User: Which surface of the target, a cyclase from Bacteroidota, does this nanobody cover?

Target sequence: MRSFSSSNEFHIFNINKPKKIKMNVIIKVSMANYDAWKEEFDNHAERAAVCDESKTTVGKVDETSCIVMLYDVDMKGMQELMGSEFMITLSEKMQIVNDEMHSFAPLQP

Starting nanobody: QLQLVESGGGLVQAGGSMRLSCAASRNVGGYYVGWHRQAPGKQRELVAKIYRSIPKYADSVKGRFTISRDNTKNTVYLQMNSLKVEDTAVYYCAAIPNFSIEYYWGQGTQVTVSS

Structure prediction before any mutation:
């Protein structure tokens, strides 16, 4: 079932929302320690919920850097998350810096 | 509608020092803020950027340049020491929110290093 609104009897839960902007992004990330960063990354349910986590790919570059590919990212939702107190604190603790970030087109028919 | 205004540029002899300032029109605590430069005939390149208290530098300026910020003044600084003729360029302040692809740019300030 696509977005479940087949029951239109309850107006409140059947409110149509505007389509969110979704992007695929590739990020070069630096951090103080890759293993500690990766553990936090893998366990971060809120981040996983704003993209297609089944396609999320992380490529370790060295002990202090990696490449992250995220697919179908809810850009507004992710920006709100990255601005949260939790993420600000984590970024300072782990010295996380996004060195580069680029979007790329989805492979869609 | 973030606006960035650079100041502090000018002429300096090689080996000298200069400090650039970038005043933001609003709080930029959730932004990467940094400096890019463009010499005549060259592509614009990153010099330094800072996110919160975390700086990053281009290899060509490490050890000579220091980026810092004063959040109470919404201002980012670039202290440039041991200047070389090849540092001559227009320096642009740039800001981008965390997890964004859209930059805000200042108008640029000329730095000229004479031999």
């Amino acid at each position: 079932m696509r977005s479940f609104s087949s029951s239109n009897e309850f107006h409140i839960f059947n409110i149509n929302k505007p389509k969110k902007i979704k992007m695929n992004v590739i990020i070069k990330v630096s951090m103080a320690n890759y293993d500690a960063w990766k553990e936090e990354f893998d366990n971060h349910a809120e981040r996983a919920a704003v993209c297609d986590e089944s396609k999320t790919t992380v490529g370790k570059v060295d002990e202090t850097s990696c490449i992250v590919m995220l697919y179908d990212v809810d850009m507004k939702g992710m920006q709100e998350l990255m601005g949260s107190e939790f993420m600000i604190t984590l970024s300072e603790k782990m010295q996380i810096v996004n060195d580069e970030m680029h979007s790329f087109a989805p492979l869609q028919p | 509608q973030l606006q960035l205004v650079e100041s502090g540029g000018g002429l300096v002899q090689a080996g000298g020092s200069m400090r650039l300032s970038c005043a933001a029109s609003r709080n930029v605590g959730g932004y990467y803020v940094g400096w890019h430069r463009q010499a005549p005939g060259k592509q614009r390149e990153l010099v330094a950027k800072i996110y919160r208290s975390i700086p990053k530098y281009a290899d060509s300026v490490k050890g000579r340049f220091t980026i810092s910020r004063d959040n109470t003044k919404n201002t980012v600084y670039l202290q440039m020491n041991s200047l070389k003729v090849e540092d001559t360029a227009v320096y642009y302040c740039a800001a981008i929110p965390n997890f964004s692809i859209e930059y805000y740019w200042g108008q640029g300030t000329q730095v000229t290093v004479s031999s």

Expert: It covers a patch where helices meet strands, with many methionines and other nonpolar side chains alongside polar and acidic ones. The structures and binding outcomes discussed here all come from computational prediction, not measurement. Residues are numbered sequentially along each chain, not by an antibody scheme. Each variant is compared with the reference, meaning the best design so far.

User: What does F99I in the binder's CDR3 do?

Expert: It is predicted to weaken binding greatly. Binder Phe99 nestles among target Val25, Ile27, Leu70, Val73, Met75, Met78, Met82 and Met101, and its backbone hydrogen-bonds to Gln79. With isoleucine, no reliable complex emerges, probably because the smaller, branched side chain cannot fill that greasy pocket.

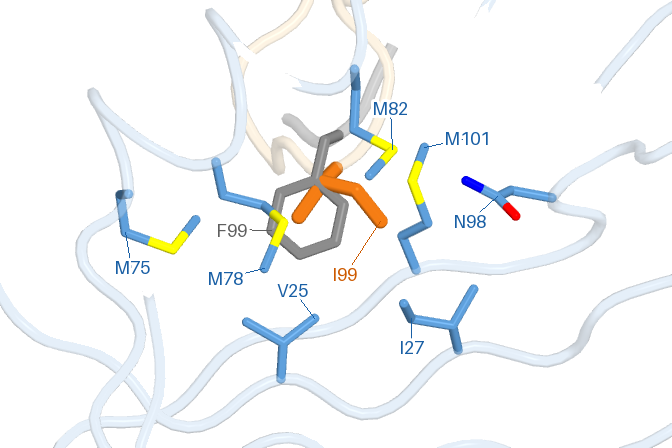
F99I beside target Ile27, Met78, Met82 and Met101, with the old side chain gray, the new one orange and target residues blue. Dashes in these pictures mark polar contacts in a single prediction; the discussion ignores those that don't recur across predictions.

User: What about K56S in CDR2?

Expert: Predicted affinity falls sharply. Binder Lys56 hydrogen-bonds to target Ser30, rests against Val97 and forms a salt bridge with Asp99. Serine is uncharged and probably too short to reach these partners, and the variant's placement becomes uncertain.

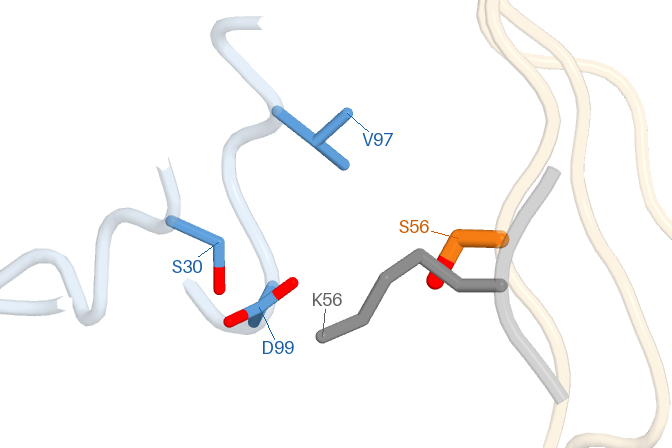
K56S near target Ser30, Val97 and Asp99.

User: And I54Y, in the same loop?

Expert: Predicted binding is much weaker. Binder Ile54 lies against target Ser91, Glu92, Gln95 and Val97. Tyrosine may be too bulky there, though the variant has no dependable pose in which to check this.

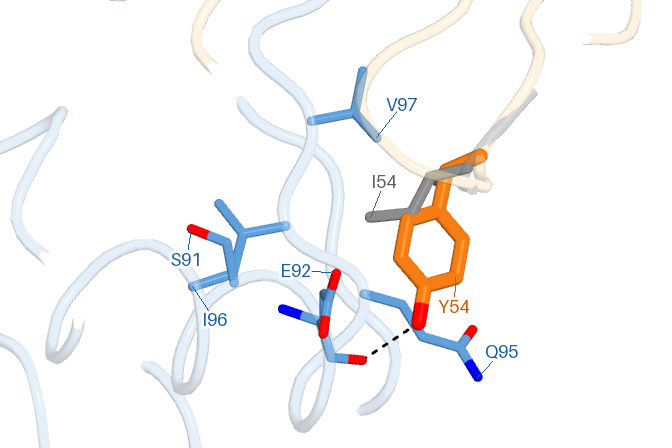
I54Y with target Ser91, Glu92, Gln95 and Val97.

User: How does N98P in CDR3 fare?

Expert: This replacement is predicted to weaken binding severely. Binder Asn98 only grazes Gln79, Met82 and Asn98 of the target, so its contacts hardly explain why the variant lacks a clear binding mode. Proline restricts the backbone and might distort the loop that presents binder Phe99.

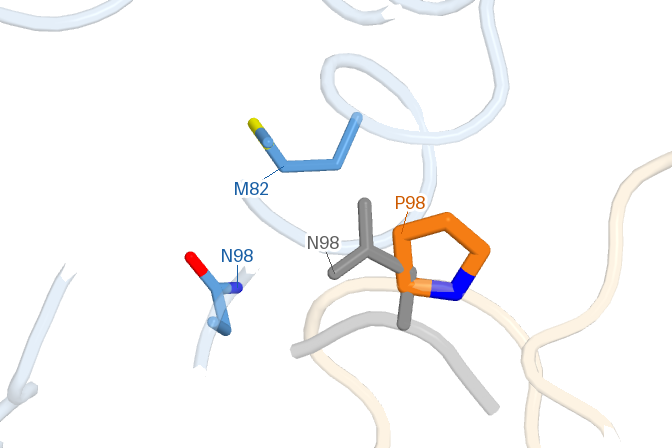
N98P next to the target's Met82 and Asn98.

User: What happens with R52L in CDR2?

Expert: Predicted affinity rises substantially, and this variant replaces the starting design as the reference. Binder Arg52 leans on target Ile88, while leucine touches both Ile88 and Glu92. A compact nonpolar side chain seems to suit this helix face better than a long, charged one.

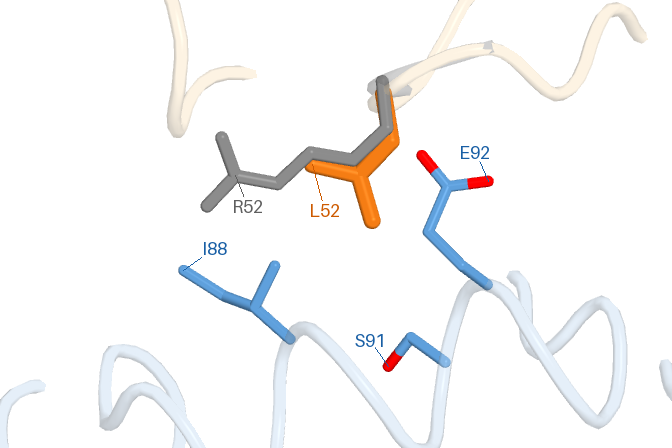
R52L against target Ile88, Ser91 and Glu92.

User: With Leu52 in the binder, what does I54V do?

Expert: Predicted binding is weaker, so isoleucine stays. Either side chain meets target Gln95 and Val97, but with valine, binder Phe99 loses target Val73 and binder Ile101 loses target Met101. Trimming one carbon may subtly change how the whole nanobody sits.

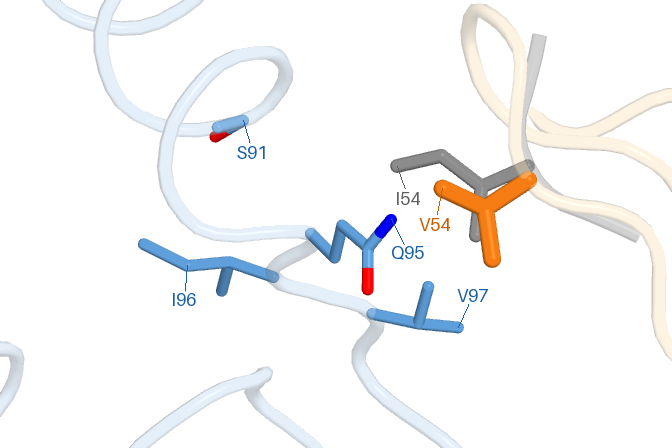
I54V beside target Gln95 and Val97.

User: What about Y51G, also in CDR2?

Expert: Predicted affinity falls steeply. Binder Tyr51 merely brushes target Ser91 and Ile96, yet with glycine the nanobody cannot be placed reliably. The contacts do not account for this; perhaps the ring supports the loop's shape, or glycine makes it too flexible.

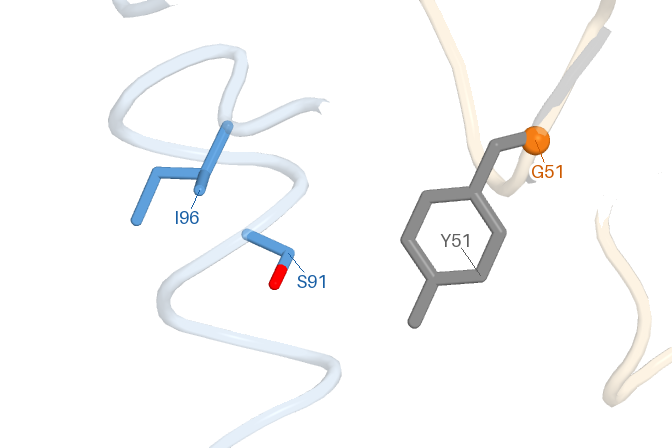
Y51G laid onto the reference pose, near target Ser91 and Ile96.

User: How does I54Y behave on the Leu52 reference?

Expert: It is predicted to weaken binding greatly. Tyrosine keeps isoleucine's contacts with target Gln95 and Val97, touches Glu92 and hydrogen-bonds to its backbone, while binder Phe99 loses target Val73. Accommodating the ring may cost more than the new bond returns.

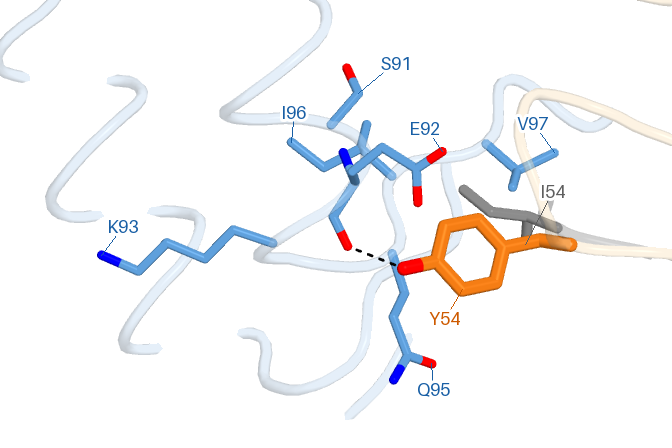
I54Y among target Glu92, Gln95 and Val97.

User: And its neighbor, P55T?

Expert: Predicted binding is essentially unchanged, and the reference keeps proline. Neither residue holds a lasting contact with the target, which may explain the tolerance. Binder Ile101 picks up target His102 without evident benefit.

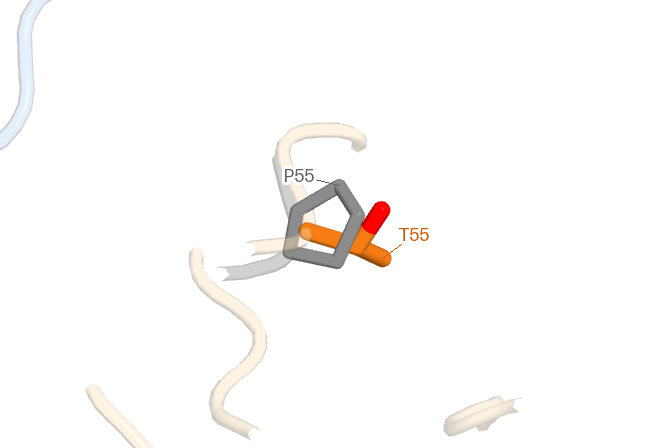
P55T, with no target residue close enough to be drawn.

User: What does G30R do in CDR1?

Expert: It is predicted to strengthen binding and is carried into the reference. Binder Gly30 has no stable partner, whereas arginine forms a salt bridge with target Glu85, hydrogen-bonds to the Gly83 backbone and lies against Ile88. Binder Asn98 also settles against target Met82. The long, positive side chain appears to extend the interface to an acidic spot beyond glycine's reach.

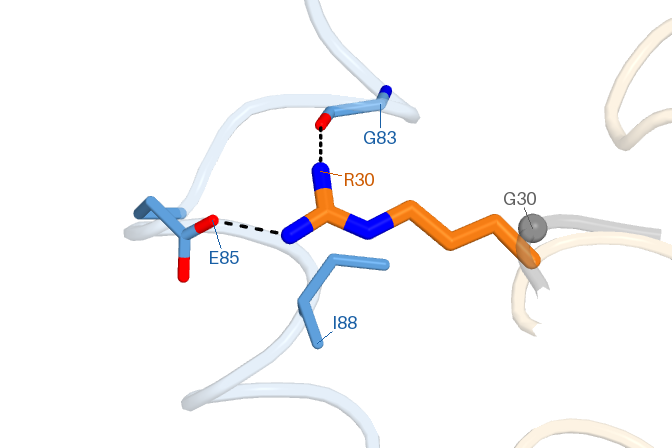
G30R with target Gly83, Glu85 and Ile88.

User: How about F99P?

Expert: Predicted binding is far weaker. In the reference, binder Phe99 still occupies the pocket around target Ile27, Leu70, Met78 and Met82, with its backbone bonded to Gln79. The variant has no trustworthy pose. Proline lacks a backbone NH as well as the aromatic ring, but the isoleucine result suggests that losing the ring is damaging enough.

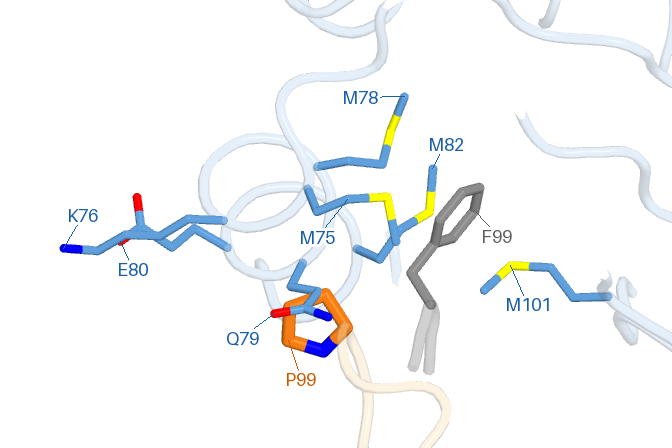
F99P laid onto the reference pose, near target Met78, Gln79 and Met82.

User: What comes of K56Q?

Expert: Predicted affinity falls a long way. In this reference, binder Lys56 hydrogen-bonds to target Ser30 and touches Val97. Glutamine keeps Val97 but bonds to Asp99 instead of Ser30, and binder Phe99 gains packing against target Gln79. Together with K56S, this suggests that a neutral polar group cannot stand in for lysine's reach and charge.

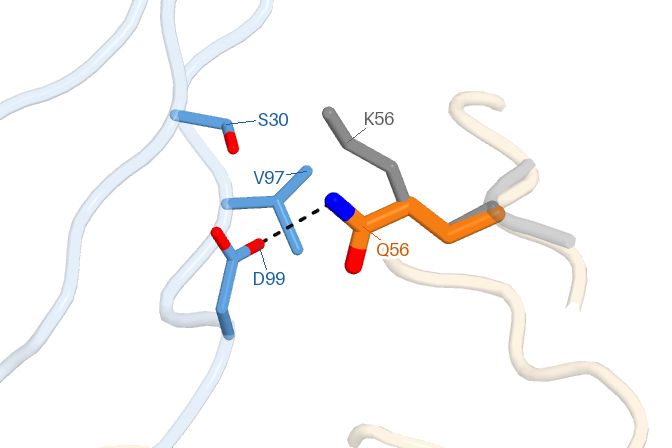
K56Q beside target Ser30, Val97 and Asp99.

User: And K49Y in CDR2?

Expert: Predicted affinity stays about level, so lysine is retained. Binder Lys49 hydrogen-bonds to the backbone of target Asn98 and Asp99, while tyrosine bonds to Asp99 and rests against it. The nanobody shifts, with its Lys56 gaining a salt bridge to target Asp99 and its Phe99 packing against target Gln79. These gains may offset the lost backbone bonds.

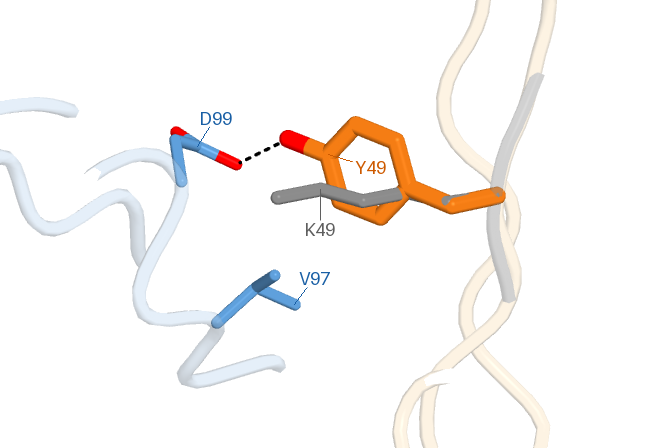
K49Y near target Val97 and Asp99, with the old binder laid onto the new pose.

User: What does I101F in CDR3 do?

Expert: Predicted binding is stronger, making this variant the reference. Binder Ile101 touches only target Met23, but phenylalanine also reaches Met75, Met101, His102 and Ser103. Binder Lys56 regains its salt bridge with target Asp99 too. The broader ring probably covers this patch more fully, and flexible methionines generally pack well against aromatics.

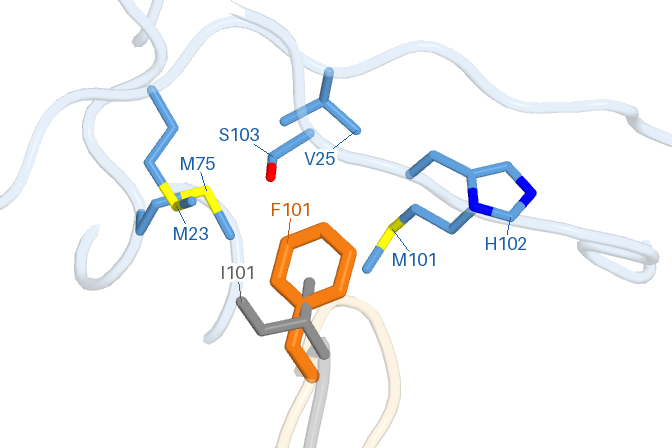
I101F among target Met23, Met75, Met101, His102 and Ser103.

User: What about L52I?

Expert: Predicted binding is about the same, and leucine remains. Binder Leu52 contacts target Ile88, Ser91 and Glu92. Isoleucine keeps Ile88 and Glu92, although the backbone of binder Ser53 loses its hydrogen bond to target Glu92. Either nonpolar shape seems adequate on this helix.

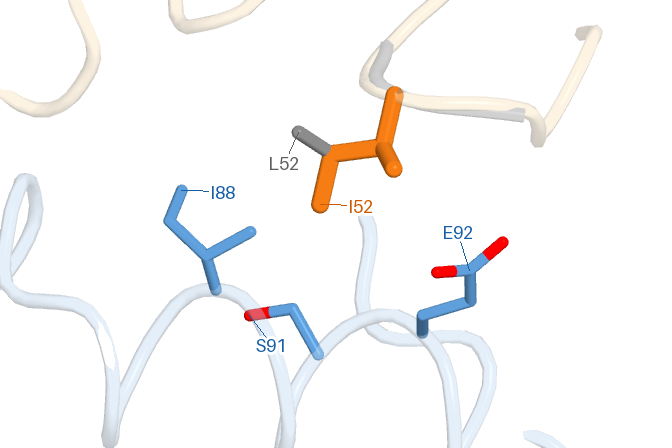
L52I against target Ile88, Ser91 and Glu92.

User: And I54Y, now that the binder also has Arg30 and Phe101?

Expert: Predicted affinity falls, so the reference stands. Tyrosine again keeps target Gln95 and Val97 and adds packing and a backbone hydrogen bond at Glu92. Binder Lys49 gains contact with target Asp99, but binder Ser53 loses its backbone bond to target Glu92. Since tyrosine fares worse in every background tried, and valine does in its own, the site seems to prefer isoleucine's intermediate size.

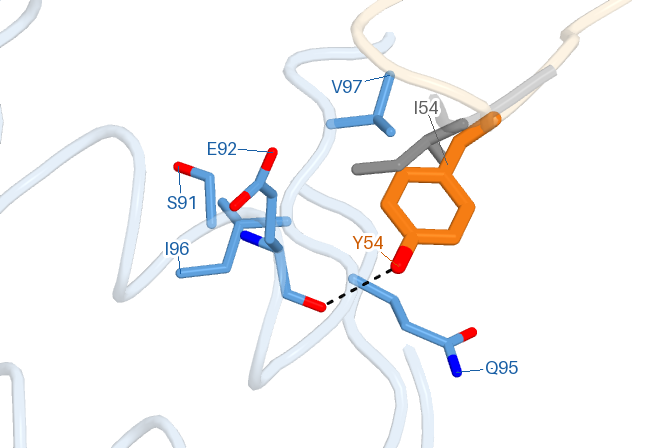
I54Y alongside target Glu92, Gln95 and Val97.

User: Which design is best overall?

Expert: It is the one carrying G30R, R52L and I101F. Its predicted binding is much stronger than that of the start, and its interface is modelled with confidence.

Final sequence: QLQLVESGGGLVQAGGSMRLSCAASRNVGRYYVGWHRQAPGKQRELVAKIYLSIPKYADSVKGRFTISRDNTKNTVYLQMNSLKVEDTAVYYCAAIPNFSFEYYWGQGTQVTVSS

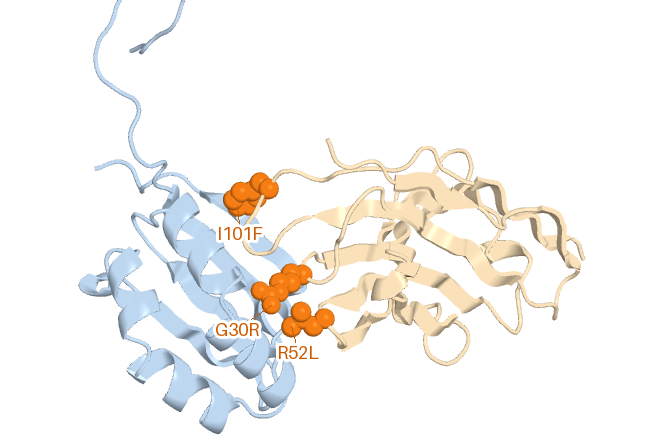
The whole final complex, with the target pale blue, the binder pale orange and the side chains that differ from the start as orange spheres.

User: What does this target want from a binder?

Expert: The predictions favor aromatic rings in CDR3 against the methionine-rich surface: binder Phe99 in the pocket formed by target Ile27, Leu70, Met78, Met82 and Met101, and binder Phe101 over target Met23 and Met75. In CDR2, they favor medium-sized nonpolar side chains, with leucine or isoleucine at 52 against target Ile88, and isoleucine at 54 against target Gln95 and Val97. Around these, long positive side chains suit the acidic spots, with binder Arg30 at target Glu85 and binder Lys56 at target Ser30 and Asp99.

Binder position 55 tolerates threonine and 49 tolerates tyrosine, without predicted gain. The predictions disfavor removing the ring at 99, putting a shorter, neutral residue at 56, and going larger or smaller at 54. They also argue against glycine at 51 and proline at 98, where residues that touch the target only lightly may still hold the binding loops in shape.